Reshaping a nanobody against an Enterocloster HPt domain protein

An aspartate juts from a helix of the target, an HPt domain-containing protein from Enterocloster, and arginine, tryptophan and tyrosine side chains of a nanobody gather around it. All structures and effects on binding described here are computed, not measured.

The target sequence is: MKEEYKNDKFLVAMDAAGADVDGALNRFMGKVSLYKKFMKKFLEDRSYPDMLESLAGHDPEEAFRQAHTLKGVAGNLGINNLLAVLVPMVEVLRAGKEPSEEQVSACKVEYGKIVDIIERDWSE

The starting binder is: QLQLVESGGGLVQAGGSMRLSCAASRNIRYMDVGWHRQAPGKQRELVAKIDIGSIDYADSVKGRFTISRDNTKNTVYLQMNSLKVEDTAVYYCAATWSPDSPPYWGQGTQVTVSS

In silico complex, binder last:
């Protein structure tokens, strides 16, 4: 992580959680406040709960659409550990199959880590 | 951090009803939330759980207890009907992202069912 970001408690926490902070900030033109704004909006992204609702309802076509959206958001924000779980889940769903309980649990674990960091460490 | 505060416990006669509340300090809508209980000298056990898309109950409370969620108030409820002396315990609210994640716990509320 670039030295200029190491004094930011939130960016340090994201980096420690395996996020590609430098890559994400490059996509946000180096604007830390813009990145943080989108990280805060991540809490409001409905693709996660809608994916889980669809999985619980055994609707892999709808779960695919929601998982694919969440994957794109995770990629843009550099949330690489969540992205790593979502990639194989999206492929299972694309094939019209349901992800394993272990895949869904891993997704929930990685999502929860990021939300907990935002709630704990986010500041303007 | 997320804080959970249980309320609604107390003394009730067998056959009676009681409603427990678990108030959260922030939105818990996307989390798995459950009620656990611990009777004196016993291990803590899951009583009821409400997840996205599913609700589960322990066999011992099925048909008598109902878990519900009000996301506008960040609150989860446990409605307890047809109470038995065996339901006497400290009741704890727990919220977690996954079975593989450590839960956040409340401090507990005592429920005492007298014969």

Numbering runs sequentially along each chain, not by an antibody scheme. The aspartate is target Asp116, met by binder Arg26 in CDR1 and Trp97 and Tyr104 in CDR3. Binder Tyr30 in CDR1 and Ile52 in CDR2 cover a neighbouring helix around target Pro49. Each round alters the running best, initially this design.

The first swap is I52F, at an isoleucine resting against target Pro49, Leu52 and Glu53. This CDR2 change greatly weakens predicted binding. The binder no longer has a reliable placement, which suggests that the patch cannot accommodate a bulky, rigid ring.

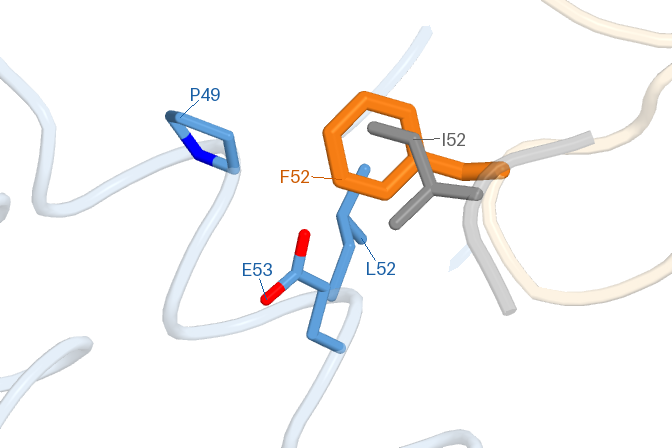
I52F, with the old side chain gray, the new one orange, and target Pro49, Leu52 and Glu53 blue. The close-ups each come from a single predicted structure, whose polar contacts are dashed; some don't hold up in repeat predictions, and the text doesn't count them.

Next comes Y30V/W97R. Binder Tyr30 lies on target Tyr48 and Pro49, while Trp97 covers target Tyr111, Gly112, Val115 and Asp116, hydrogen bonding to the last. The pair seems to diminish predicted affinity sharply. No trustworthy complex emerges; lost aromatic packing is a likely cause, though the swaps cannot be judged separately.

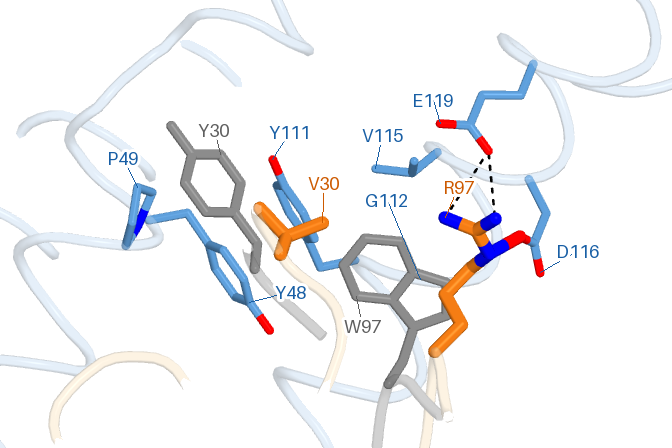
Y30V/W97R with target Tyr48, Pro49, Tyr111, Gly112, Val115 and Asp116.

W97E replaces only that tryptophan, over target Gly112 and its neighbours. When it is introduced, modelled binding declines steeply. The binder's position becomes uncertain. Glutamate probably covers this largely nonpolar surface poorly and repels target Asp116.

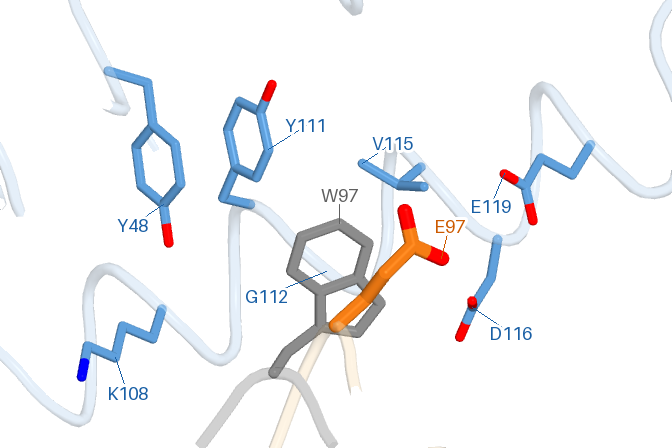
W97E among target Tyr111, Gly112, Val115 and Asp116.

P99S changes a CDR3 proline that just grazes target Ser105. Once it is in the sequence, affinity is predicted to be higher, and the swap is kept. The serine makes no lasting target contact, so contacts do not explain the gain. Removing proline's backbone constraint may let the loop settle better.

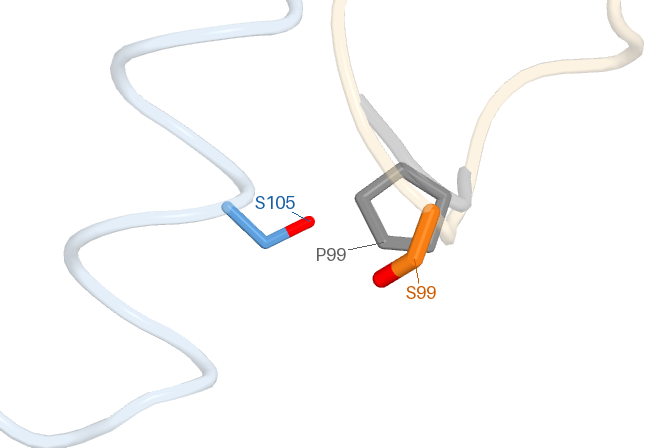
P99S near target Ser105.

W97H/Y104L replaces the binder tryptophan and tyrosine that both hydrogen bond to target Asp116. Introducing it is expected to lower binding. Binder His97 bonds to target Asp116 and the Gly112 backbone but misses Tyr111 and Val115, while binder Leu104 finds no regular partner. The polar contacts apparently cannot make up for a smaller ring and a lost hydroxyl together.

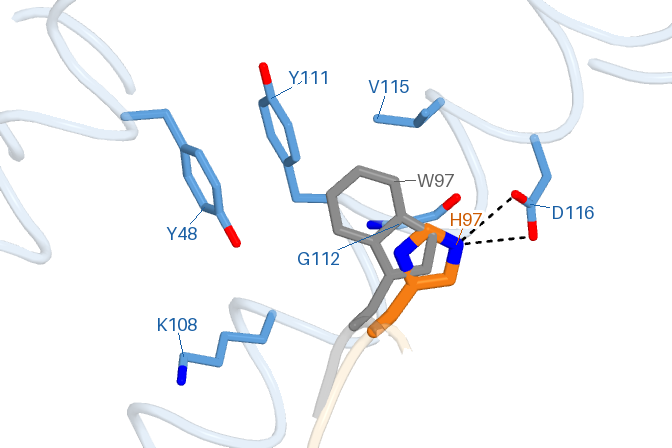
W97H facing target Tyr111, Gly112, Val115 and Asp116.

D32E/D100L alters binder Asp32, salt-bridged to target Lys108, and Asp100, hydrogen bonded to target Ser105. It leaves the predicted hold on the target tighter, and both swaps carry forward. Binder Asp51 takes over the salt bridge, Leu100 leans on target Glu101 and Ser105, and binder Asn27 reaches target Glu119. Removing a negative charge near Glu101 may help, but either swap could be responsible.

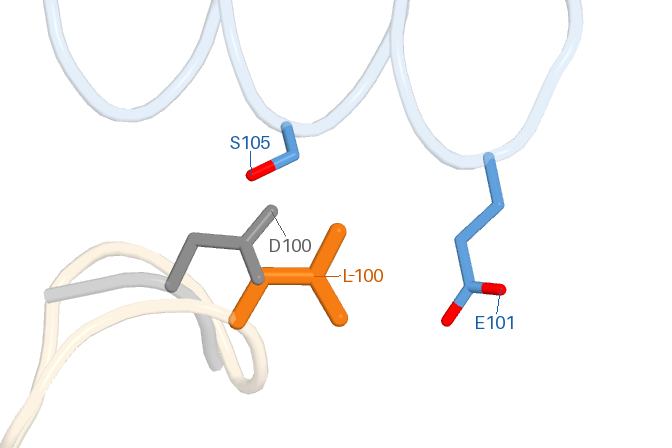
D100L beside target Glu101 and Ser105.

I55T/P103S changes binder residues with no persistent target contact. This CDR2 and CDR3 pair strengthens predicted binding and joins the running best. Neither new side chain engages the target, so the effect is presumably indirect, through loop shape. Binder Ser98 now bonds to the backbone of target Ser105 and touches Val109, and binder Tyr104 bonds to target Asp116, while binder Asn27 loses its contact.

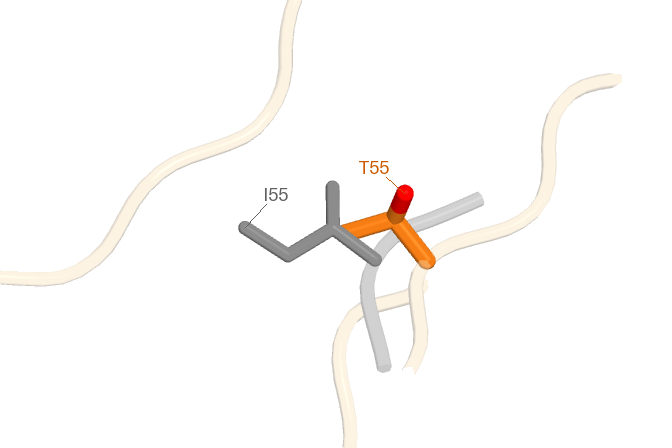
I55T, with no target residue close enough to draw.

R26I/Y30V follows. Binder Arg26 forms a salt bridge with target Asp116 and lies against Glu119; binder Tyr30 now touches target Tyr111 as well as Tyr48 and Pro49. The swaps seem to diminish computed affinity greatly. The isoleucine retains only Glu119, and the valine trades Tyr111 for target Leu52. Binder Arg29 also leaves the backbone of target Leu43 for Glu53. Both the lost Asp116 bridge and a rearranged CDR1 may contribute.

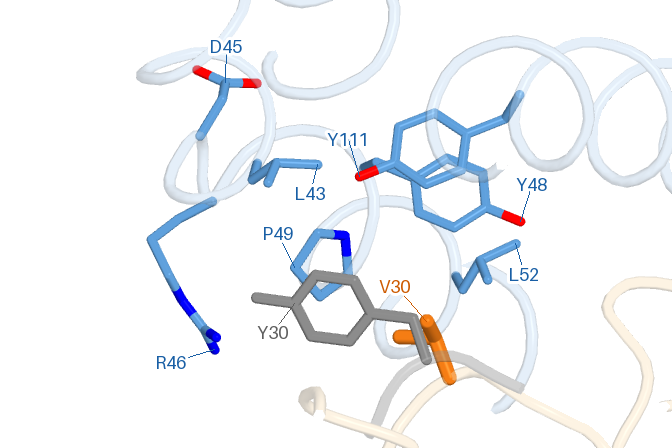
Y30V with target Tyr48, Pro49, Leu52 and Tyr111.

Y30I/L100R replaces the same tyrosine and the leucine resting on target Ser105. When these enter the running best, predicted binding falls sharply. The binder shifts, neither new residue keeps a contact, and the bonds to the target backbone at Leu43 and Ser105 disappear. Isoleucine, which like valine branches next to the backbone, may fit poorly, though the arginine could also be the cause.

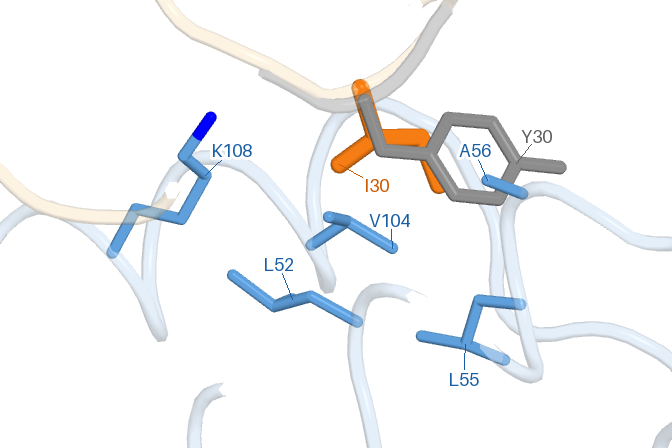
Y30I, with the old binder laid onto the new pose, near target Leu52, Leu55, Ala56, Val104 and Lys108.

R29V removes the CDR1 arginine that hydrogen bonds to the backbone of target Leu43. With it in place, expected affinity is far lower. Valine's side chain cannot make that bond, and binder Tyr30 and Ser98 lose their respective contacts with target Tyr111 and Val109. The arginine therefore appears to steady the wider interface.

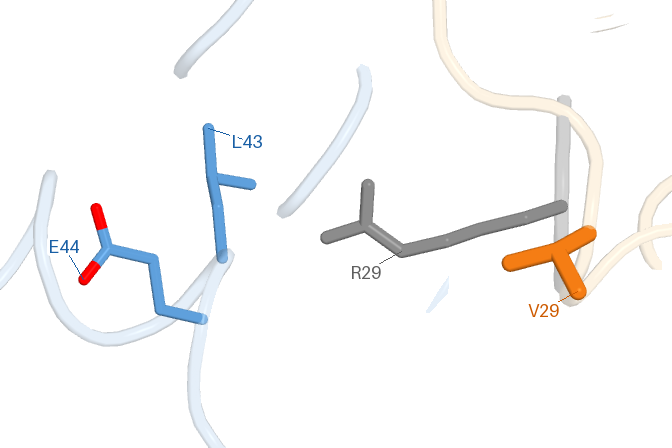
R29V next to target Leu43 and Glu44.

S99K/S101W enlarges CDR3 serines that only brush target Ser105 and Val109. Introducing it lowers modelled binding greatly. The lysine pairs with target Glu101 and the tryptophan lies on target Val109 and Lys113, while binder Ser98 loses Val109. The added contacts do not explain the decline, though the bulk may displace the loop.

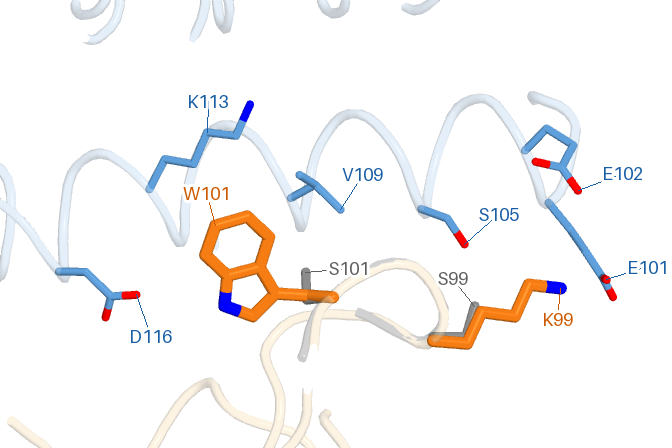
S99K/S101W with target Glu101, Ser105, Val109 and Lys113.

I52M/S101F changes the isoleucine on target Pro49, Leu52 and Glu53, and the serine skimming target Val109. It leaves the computed hold far looser. No dependable arrangement is found. The result fits both a need for isoleucine's compact shape and a dislike of rings at binder position 101, without separating them.

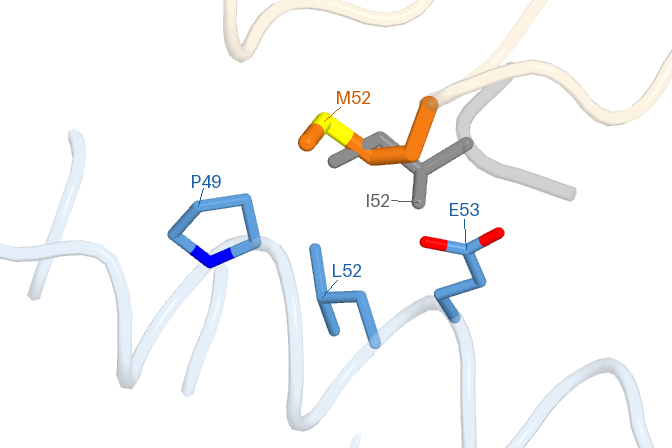
I52M against target Pro49, Leu52 and Glu53.

The next round, Y30M/S99N, replaces the tyrosine on target Tyr48, Pro49 and Tyr111 and the serine at the edge of target Ser105. The pair leaves predicted binding about as it is and is not kept. Methionine reaches the same partners as tyrosine, and asparagine adds a hydrogen bond to Ser105. A flexible nonpolar chain can apparently stand in for the ring.

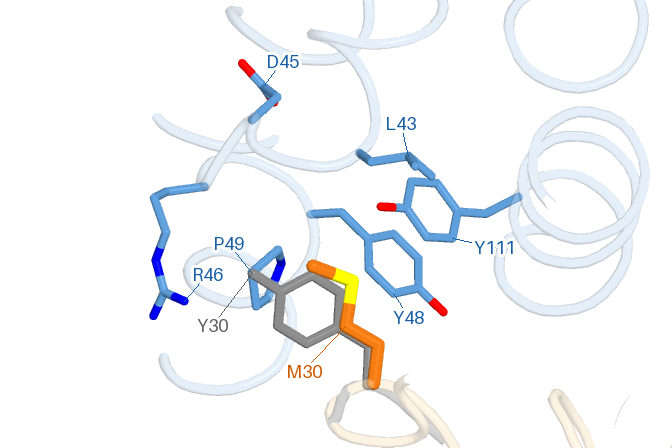
Y30M among target Tyr48, Pro49 and Tyr111.

R26K/L100Y alters the arginine bridging to target Asp116 and the leucine on target Ser105. It seems to cut predicted affinity severely. Tyrosine still meets Ser105, but lysine loses the bridge and merely grazes target Glu119 and Arg120, while binder Ser98 slips off target Val109. Arginine's reach and forked tip may matter beyond its charge, although the tyrosine could also disturb CDR3.

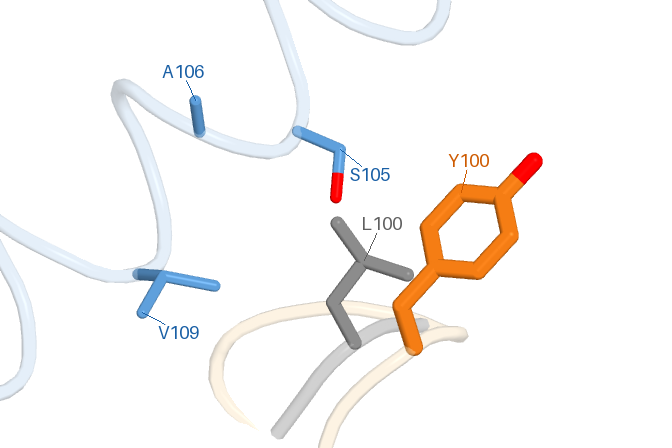
L100Y beside target Ser105, Ala106 and Val109.

G53R/S101D puts charges where the binder lightly touches target Ala56 and Val109. When it is introduced, computed binding drops steeply. The arginine lies against target Glu53 without a salt bridge, and the aspartate hardly engages. Binder Asp51 loses its bridge to target Lys108, and binder Trp97 its bond to target Asp116, suggesting that changes at the rim can unsettle the centre.

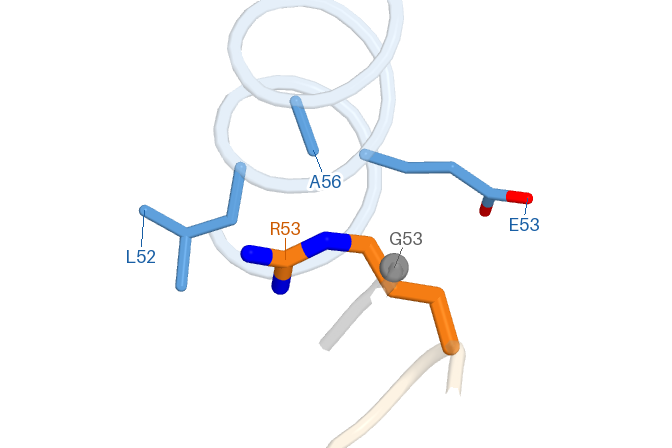
G53R near target Leu52, Glu53 and Ala56.

Y30L changes only the tyrosine on target Tyr48, Pro49 and Tyr111. Once it is in the sequence, predicted affinity is essentially unchanged, and the running best keeps tyrosine. Leucine preserves those contacts, which argues that neither the ring nor its hydroxyl is required.

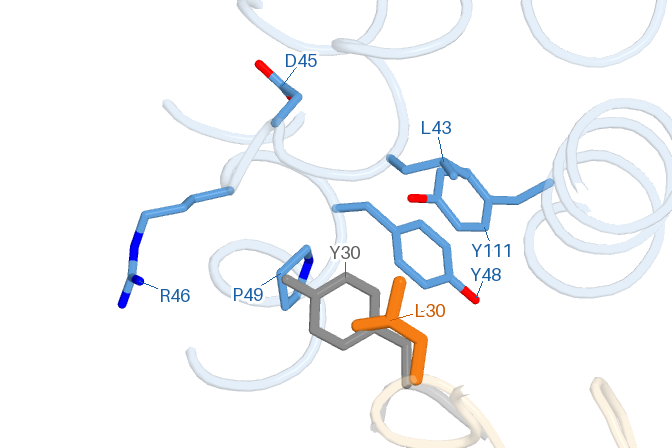
Y30L with target Tyr48, Pro49 and Tyr111.

G53A/S98Q replaces the glycine near target Ala56 and the serine that bonds to the target's Ser105 backbone while nestling against Lys108 and Val109. Introducing it is expected to lower binding greatly. The binder cannot be placed with confidence. Either position may lack room for a larger residue.

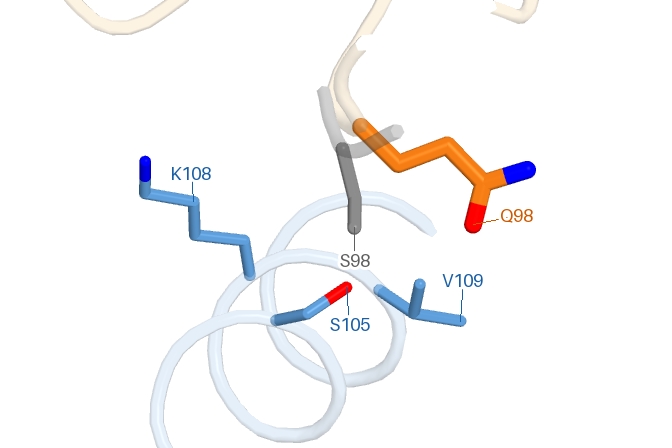
S98Q facing target Ser105, Lys108 and Val109.

D51S removes the CDR2 aspartate paired with target Lys108. It leaves the modelled hold about as it was and is not carried forward. Serine makes no stable contact, but binder Glu32 picks up the salt bridge, which probably compensates.

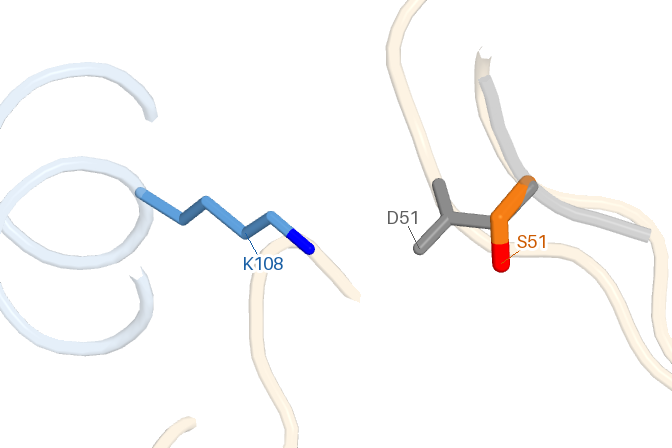
D51S near target Lys108.

The best design overall carries D32E/I55T/P99S/D100L/P103S and is predicted to bind far better than the start, with a confidently modelled interface.

Its sequence is: QLQLVESGGGLVQAGGSMRLSCAASRNIRYMEVGWHRQAPGKQRELVAKIDIGSTDYADSVKGRFTISRDNTKNTVYLQMNSLKVEDTAVYYCAATWSSLSPSYWGQGTQVTVSS

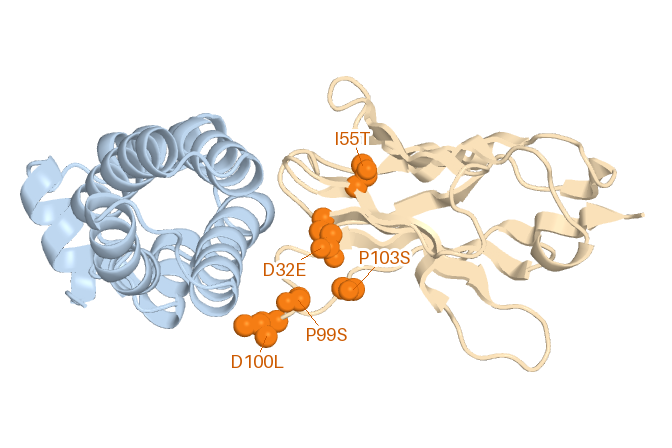
The final complex, with the target pale blue, the binder pale orange and side chains that differ from the start as orange spheres.

Against this target, the predictions favor a broad aromatic side chain, binder Trp97, across target Tyr111, Gly112 and Val115, with binder Arg26 and Tyr104 joining it around target Asp116. They also favor binder Arg29 reaching the target's Leu43 backbone, and an acid at binder position 51 or 32 to meet target Lys108. Around target Pro49, they prefer isoleucine at binder position 52 and accept tyrosine, leucine or methionine at 30. Near target Ser105, the preferred CDR3 has a small Ser98, serine rather than proline at 99, and Leu100, though the leucine's gain is shared with another swap.

The clearest things to avoid in the binder, each predicted from a lone swap, are glutamate at 97, phenylalanine at 52 and valine at 29. Paired swaps cast less certain doubt on replacing Arg26, on valine or isoleucine at 30, on arginine or tyrosine at 100, and on larger residues at 53, 98 and 101. The predicted gains come from keeping the central side chains and adjusting the loops around them.